# Mutating an antibody Fv against a Listeria VRR-NUC domain protein

The target is a VRR-NUC domain-containing protein from Listeria, possibly just one domain of it.

Target sequence: MLEKDIESYLKGKVEKHGGVYLKFTSPGNSGVPDRLVILRRRTIYVELKKPGETLRPKQEYWAKKLRKLGHTVYVIDSKWQVDAFIKNEVLRK

Starting Fv: VH: QVQLQESGPGLVKPSQTLSLTCSFSGFSLDSFSEHSGWIRQPSGKGLEWLAHIFATGATLYNPSLKSRLTISKDTSKNQVSLKITSVTAADTAVYFCAHSRPSGSHLKYWGQGTLVTVSS VL: DIQMTQSTSSLSASVGDRVTITCRASQSADSETNWYQQKPGKAVKLLIYYTSNLASGVPSRFSGSGSGTDYTLTISSLQQEDFATYFCQQGPGTTATFGQGTKLEIK

Modelled complex:
Amino acid sequence: MLEKDIESYLKGKVEKHGGVYLKFTSPGNSGVPDRLVILRRRTIYVELKKPGETLRPKQEYWAKKLRKLGHTVYVIDSKWQVDAFIKNEVLRK
Amino acid sequence: QVQLQESGPGLVKPSQTLSLTCSFSGFSLDSFSEHSGWIRQPSGKGLEWLAHIFATGATLYNPSLKSRLTISKDTSKNQVSLKITSVTAADTAVYFCAHSRPSGSHLKYWGQGTLVTVSS
Amino acid sequence: DIQMTQSTSSLSASVGDRVTITCRASQSADSETNWYQQKPGKAVKLLIYYTSNLASGVPSRFSGSGSGTDYTLTISSLQQEDFATYFCQQGPGTTATFGQGTKLEIK
Repeated sequence: MLEKDIESYLKGKVEKHGGVYLKFTSPGNSGVPDRLVILRRRTIYVELKKPGETLRPKQEYWAKKLRKLGHTVYVIDSKWQVDAFIKNEVLRK
Repeated sequence: QVQLQESGPGLVKPSQTLSLTCSFSGFSLDSFSEHSGWIRQPSGKGLEWLAHIFATGATLYNPSLKSRLTISKDTSKNQVSLKITSVTAADTAVYFCAHSRPSGSHLKYWGQGTLVTVSS
Repeated sequence: DIQMTQSTSSLSASVGDRVTITCRASQSADSETNWYQQKPGKAVKLLIYYTSNLASGVPSRFSGSGSGTDYTLTISSLQQEDFATYFCQQGPGTTATFGQGTKLEIK
């Protein structure tokens, strides 16, 4: 299973439920989460990984920093995590 | 070394709430890429998945049981817990906790299981 | 949600045999099928993850394959310690279901 397969699944599910799925970059700030999921009154940071991969040190630094400021950060490396994300964040109400 | 230990009541009366705790050693539950779950096995039968909780606190439940199940995580105690409300004899089983890190859809580490009997 | 069916509840074989255990998903499983081994009195052990990846410490005589709805676990040359119950497990969707198990017994 490739990262692109997980991304296609996530993007399709987010858009199916009316969310916005965007690439996120910050020039000069390596390791920021690479995707945004924008929902009604909420923006969620997402880091996509191949199955079994974890955050690199710079990615972990940014994930911790964002979480400390009250933002939601997901690390997704499986379609099962996508389904949990959709159920808990997109279908929340 | 990663180790999981289930703790439960042993015996529970019908209609009560069953509470189970899984204690972890050899790692911390505060990572970004992990998941934990509960699985049960009635005597002489197969494995039945109950619930999962992910690093972020997101949850998934077995839909046939979902109204009775609550999975939770306490990172300060390095524990994952399961509650099952309104138990009946059908809930008699060995209960396993399981965990994977890094994450994925598989369960790499398993506890030895704890028997819970539901009886009057 | 996906149901996992292991149509064979028990299978008899001899040491040295090639053994194949099958698992069928009720709809496409996207290769997120895992295999586990359970022996009486022992912890459940992960064998294969994501259809074909061998878990750490698992002997190379174990292999997995499949796609879509059909998945298999193969033991190329059965050893005495391989007599156990084998479960497939599926993750896609909102559930993580196990097959019913296949008990591998000494002939």

The site spans a helix bearing Lys79, Trp80, Asp83 and Ala84, a strand with Tyr74 and Val75, a helical patch around Ala63, Lys64 and Arg67, and a loop at Pro51. At the start, both antibody chains surround target Trp80, while heavy Phe32 lies against the helical patch.

Numbering is sequential along each chain. Binder residues are always marked heavy or light, and all others are the target's. Every structure and binding effect described here comes from prediction, not measurement. Each design is built on and compared with the reference, the best design so far.

## Design 1: heavy F54H and S103T

With heavy F54H and S103T, the Fv is far less likely to bind, by the model. In the reference, heavy Phe54 rests against Trp80, Gln81 and Ala84, and heavy Ser103 hydrogen-bonds to Gln81. The mutant cannot be placed reliably, so its contacts are unknown. A polar histidine may suit that surface poorly, but either mutation could be responsible. The starting Fv remains the reference.

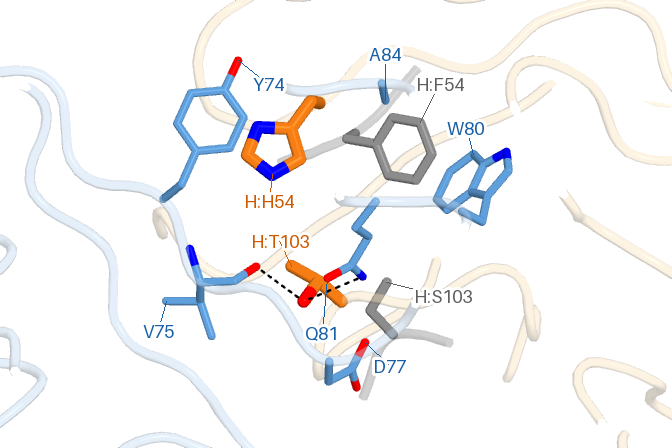
Heavy F54H and S103T near target Trp80, Gln81 and Ala84, with old side chains gray, new ones orange and target residues blue. In every panel, a dashed line is a polar contact in that particular model; the text counts only contacts that most of the models share.

## Design 2: heavy H35V and A58S

Heavy H35V and A58S together lower the predicted chance of binding. Heavy His35 lies against Trp80, whereas valine makes no lasting contact. Heavy Ser58 keeps alanine's contact with Asn88 and adds hydrogen bonds to Tyr74 and Glu89. Light Ala96 also leaves Trp80, so poorer coverage of that ring may outweigh the new bonds. Neither mutation is kept.

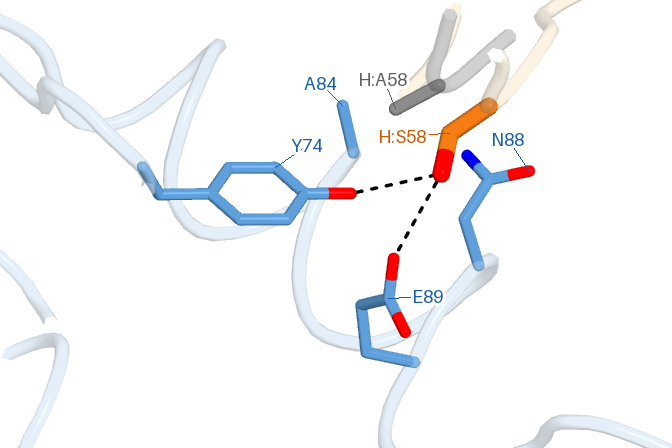
Heavy A58S with target Tyr74, Asn88 and Glu89.

## Design 3: heavy F32E

The model rates heavy F32E less likely to bind. In CDR-H1, heavy Phe32 touches Leu55, Glu60, Ala63, Lys64, Arg67 and Val75. Glutamate forms a salt bridge with Arg67 but gives up Leu55, Glu60 and Val75. The charge pair apparently cannot repay the lost nonpolar contact, and the reference stands.

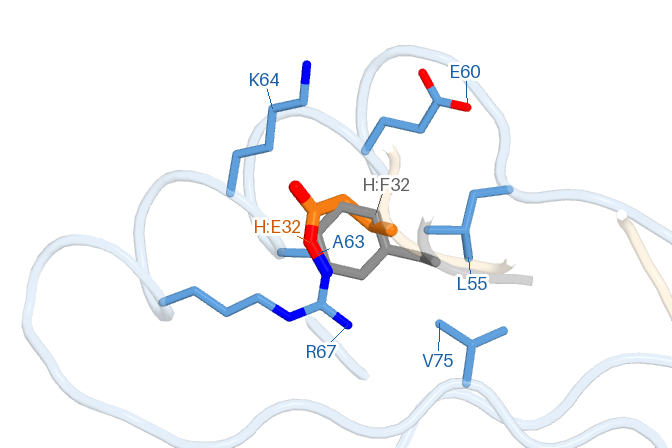
Heavy F32E among target Leu55, Ala63, Lys64 and Arg67.

## Design 4: heavy F32I

Heavy F32I makes binding more likely, by the model. Isoleucine loses the ring's contacts with Glu60 and Val75 but holds Leu55, Ala63, Lys64 and Arg67, and its backbone hydrogen-bonds to Arg67. Elsewhere, light Glu32 gains contact with Ser78, and light Thr94 with Asp83. A compact hydrophobic side chain may let the Fv settle better. This becomes the reference.

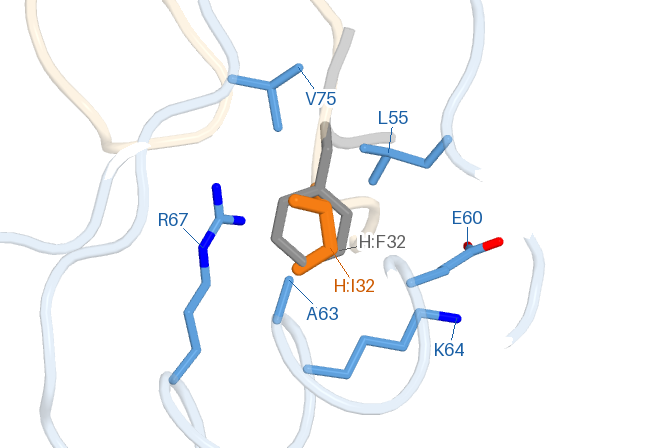
Heavy F32I among target Leu55, Ala63, Lys64 and Arg67.

## Design 5: heavy S103N and light T94V

Pairing heavy S103N with light T94V gives a design predicted less likely to bind. Heavy Ser103 now only grazes Asp77 and Gln81, while asparagine hydrogen-bonds to Gln81 and the Val75 backbone. Light Val94 keeps threonine's contact with Asp83 but not Lys87, and light Glu32 loses a hydrogen bond to the Trp80 backbone. The light-chain losses may dominate, though the mutations are not separated. Both are dropped.

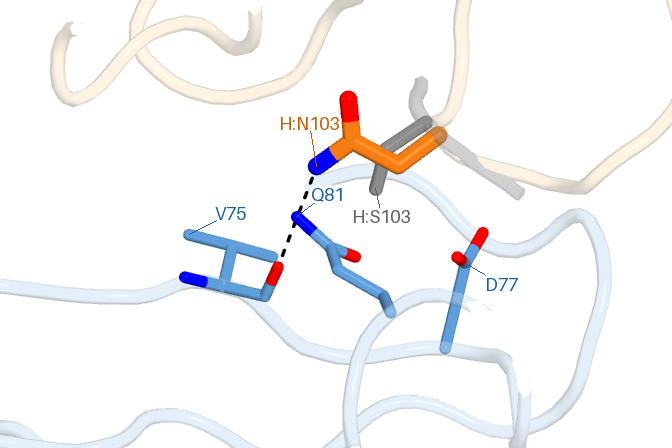
Heavy S103N beside target Val75, Asp77 and Gln81.

## Design 6: light E32F

Binding is modelled as far less likely after light E32F. In CDR-L1, light Glu32 hydrogen-bonds to the backbone of Lys79 and Trp80. Phenylalanine touches Met1, Pro51 and Ser78 but cannot make those bonds, and heavy Gly104 loses its backbone bond to Asp77. A wholly nonpolar side chain seems ill suited here, so glutamate stays.

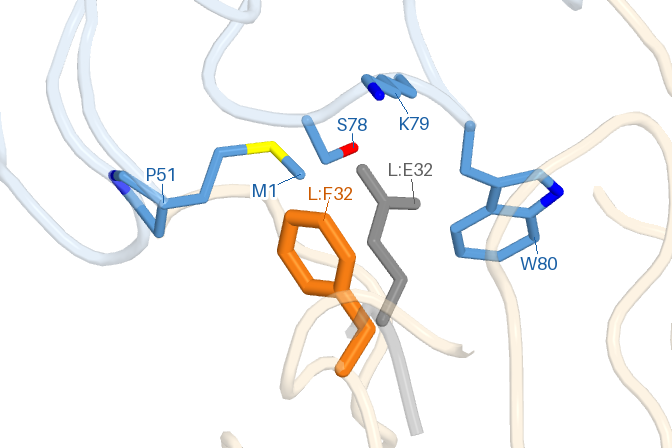
Light E32F with target Met1, Pro51, Lys79 and Trp80.

## Design 7: light G91E

Light G91E leaves the Fv much less likely to bind, by the model. Light Gly91 in CDR-L3 skims Trp80, whereas glutamate only brushes Ser78. Heavy His35 loses Trp80 and light Asp30 stops resting against Lys79, although heavy Trp49 gains contact with Trp80. A long, charged side chain probably disturbs the fit around the tryptophan. The reference is unchanged.

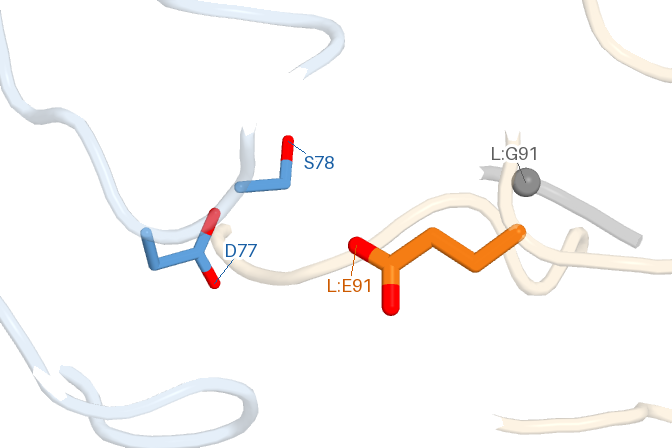
Light G91E near target Asp77 and Ser78, with the old binder overlaid on the new pose.

## Design 8: light P92D and G93L

The model finds light P92D with G93L less likely to bind. Light Pro92 lightly touches Trp80 and Asp83, while aspartate has no stable partner. The backbone hydrogen bond from light Gly93 to Asp83 gives way to leucine's glancing contacts with Tyr9, Trp80 and Asp83. Replacing both proline and glycine may reshape the loop. Neither mutation carries forward.

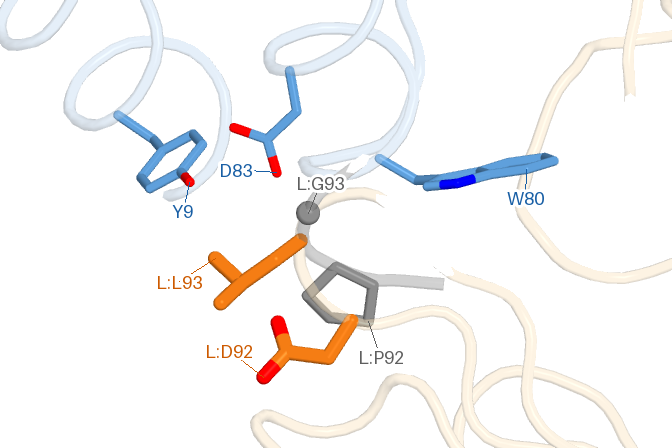
Light P92D and G93L near target Tyr9, Trp80 and Asp83.

## Design 9: light N53R and P92E

With light N53R and P92E, the Fv is predicted more likely to bind. Light Asn53 in CDR-L2 has no consistent contact, but the longer arginine hydrogen-bonds to the Pro51 backbone. Light Glu92 only grazes Trp80, much as proline does, and light Glu32 loosens from Met1, Ser78 and Lys79. The new bond is a plausible contributor, though this pair does not isolate it. Both mutations enter the reference.

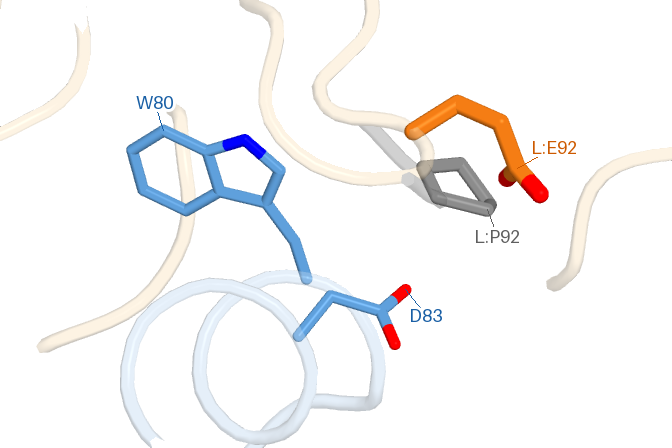
Light P92E near target Trp80 and Asp83.

## Design 10: light D30S and T94S

Light D30S and T94S reduce the modelled likelihood of binding. Light Asp30 touches Met1 and forms a salt bridge with Lys79, and serine does neither. Light Thr94 sits against Asp83 and Lys87, which the smaller serine only skims. Lost charge pairing and looser packing could both matter, despite a restored backbone bond from light Gly93 to Asp83. The pair is set aside.

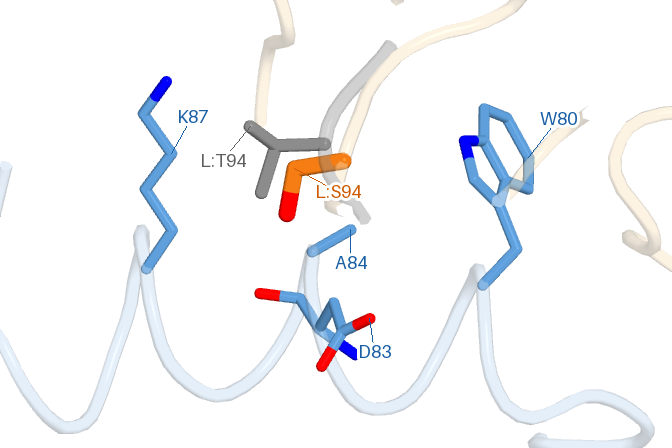
Light T94S with target Trp80, Asp83, Ala84 and Lys87.

## Design 11: light E32Y

Light E32Y is about as likely to bind as the reference, by the model. Light Glu32 now makes only faint contact with Ser78, Lys79 and Trp80. Tyrosine lies against Met1 and Pro51 and hydrogen-bonds to the Met1 backbone. Its hydroxyl may explain why it fares better than phenylalanine, but the glutamate it replaces is also less engaged than in design 6. It is not adopted.

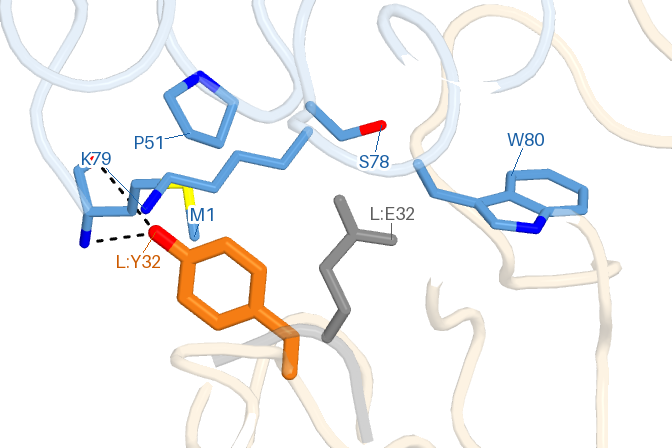
Light E32Y with target Met1, Pro51, Ser78 and Lys79.

## Design 12: light G91A

The predicted chance of binding is essentially unchanged by light G91A. Alanine turns glycine's marginal contact with Trp80 into closer packing, with no clear benefit. Taken with light G91E, this suggests that a methyl group fits where a long acidic side chain does not. The reference keeps glycine.

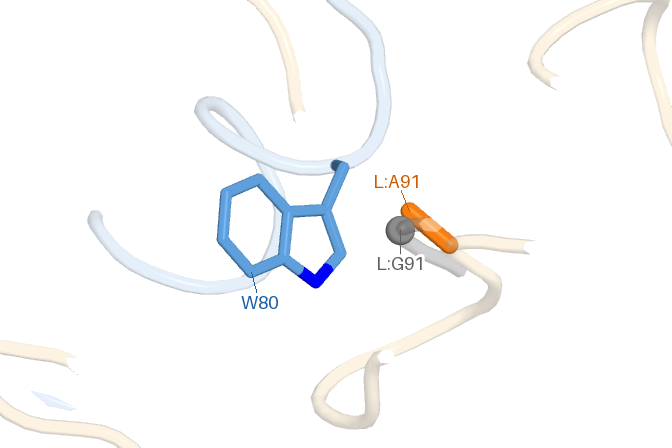
Light G91A beside target Trp80.

## Design 13: heavy I32Y and light G93D

Combining heavy I32Y and light G93D makes binding far less likely, by the model. In the reference, heavy Ile32 fits against Leu55 and the helical patch, and light Gly93 brushes Trp80 and Asp83. No dependable arrangement emerges for the mutant. Tyrosine's bulk or repulsion between the new aspartate and Asp83 could be at fault, but both are conjecture. Neither mutation is retained.

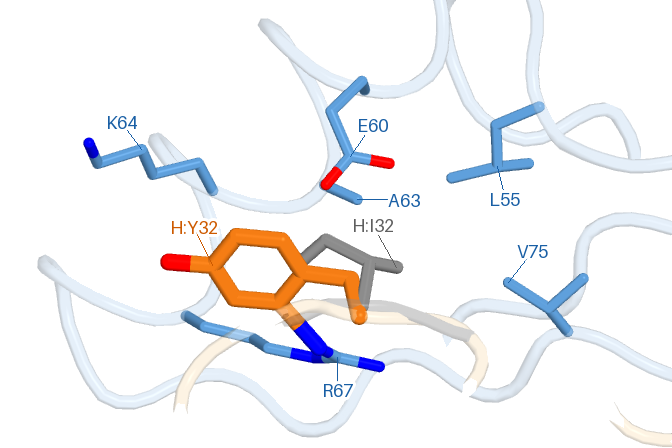
Heavy I32Y with target Leu55, Ala63, Lys64 and Arg67.

## Design 14: light R53Y

Light R53Y comes out less likely to bind in the model. The hydrogen bond from light Arg53 to the Pro51 backbone disappears, and tyrosine scarcely reaches that proline. This single mutation supports the inference that a long, flexible hydrogen-bond donor helps here. Arginine stays.

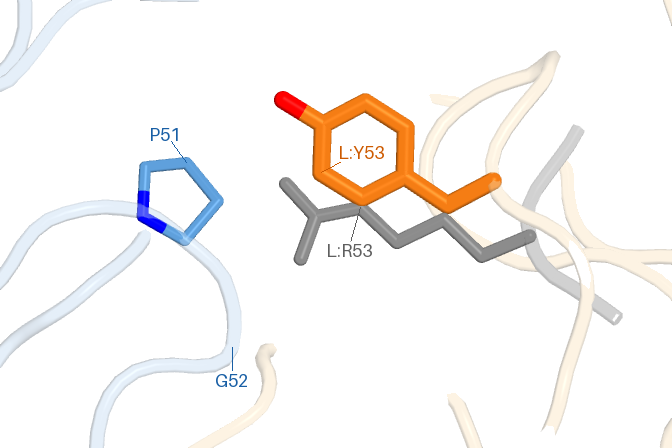
Light R53Y beside target Pro51 and Gly52.

## Design 15: light T95D

After light T95D, the Fv is predicted far less likely to bind. The backbone of light Thr95 hydrogen-bonds to Trp80, while aspartate keeps only a slight touch. Since the lost bond belongs to the main chain, the charged side chain may act by shifting CDR-L3. The reference keeps threonine.

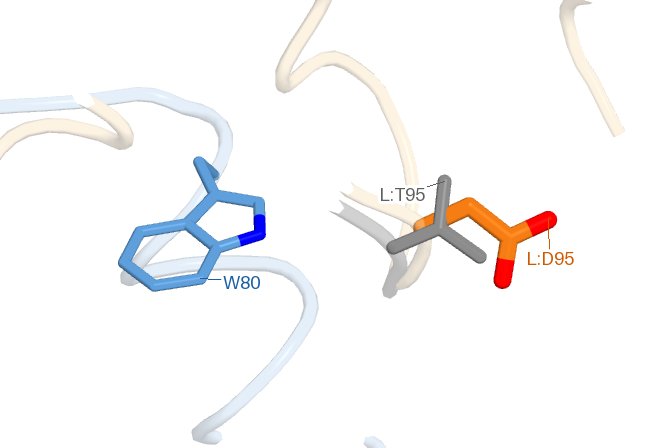
Light T95D beside target Trp80.

## Design 16: heavy A55D and S103P

Heavy A55D with S103P is more likely to bind, by the model. Heavy Ala55 hardly reaches Arg67, whereas aspartate forms a salt bridge with it, although heavy Ser31 loses its backbone bond to that arginine. Heavy Pro103 trades serine's hydrogen bond to Gln81 for contact with Pro51 and Gly52. The gain may come from charge pairing, the new CDR-H3 packing or both. This becomes the reference.

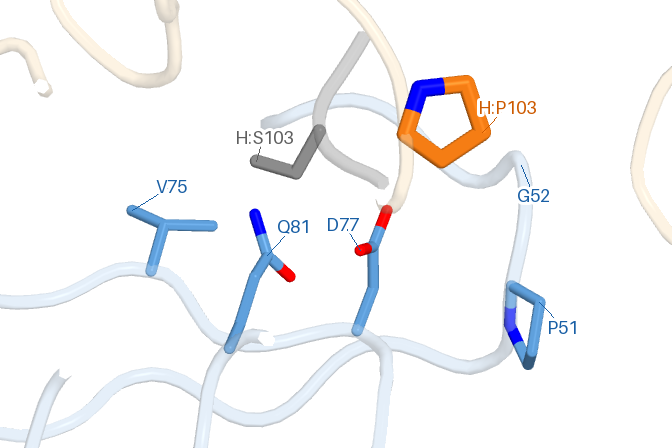
Heavy S103P with target Pro51, Gly52, Asp77 and Gln81.

## The final design

Design 16 is the best overall and is far more likely to bind than the starting Fv, by the model, with a confidently predicted interface. It carries heavy F32I, A55D and S103P, and light N53R and P92E.

Final Fv: VH: QVQLQESGPGLVKPSQTLSLTCSFSGFSLDSISEHSGWIRQPSGKGLEWLAHIFDTGATLYNPSLKSRLTISKDTSKNQVSLKITSVTAADTAVYFCAHSRPPGSHLKYWGQGTLVTVSS VL: DIQMTQSTSSLSASVGDRVTITCRASQSADSETNWYQQKPGKAVKLLIYYTSRLASGVPSRFSGSGSGTDYTLTISSLQQEDFATYFCQQGEGTTATFGQGTKLEIK

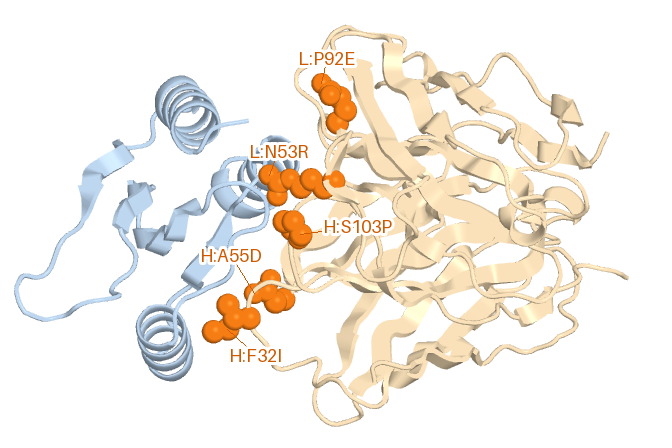
The final complex, with the target pale blue, the binder pale orange and side chains that differ from the start as orange spheres.

## What this target wants from a binder

The predictions favor a snug enclosure for target Trp80, built from heavy His35, His52, Phe54, Leu60 and Ser105, with a backbone hydrogen bond from light Thr95. Nearby, light position 91 does best small, as glycine or alanine. Against target Leu55 and the helical patch, heavy position 32 favors a compact hydrophobe, with isoleucine ahead of phenylalanine and glutamate behind both.

Around these anchors, the favored design pairs heavy Asp55 with target Arg67 and light Asp30 with target Lys79. It meets the target's Pro51 loop with light Arg53 and heavy Pro103, and rests light Thr94 against target Asp83 and Lys87. Of these choices, only light Arg53 is tested by a single mutation. Hydrogen bonds from heavy Thr56, Thr59 and Gly104 to target Tyr74, Asn88 and Asp77, respectively, extend the interface.

The predictions disfavor acidic residues at heavy 32, light 91 and light 95, phenylalanine at light 32 and tyrosine at light 53. Replacing heavy His35, heavy Phe54 or light Gly93 also looks risky, though that evidence comes from paired mutations. An added hydrogen bond or salt bridge is not enough in itself, and the model tends to reward one when the packing on target Trp80 and Leu55 is preserved.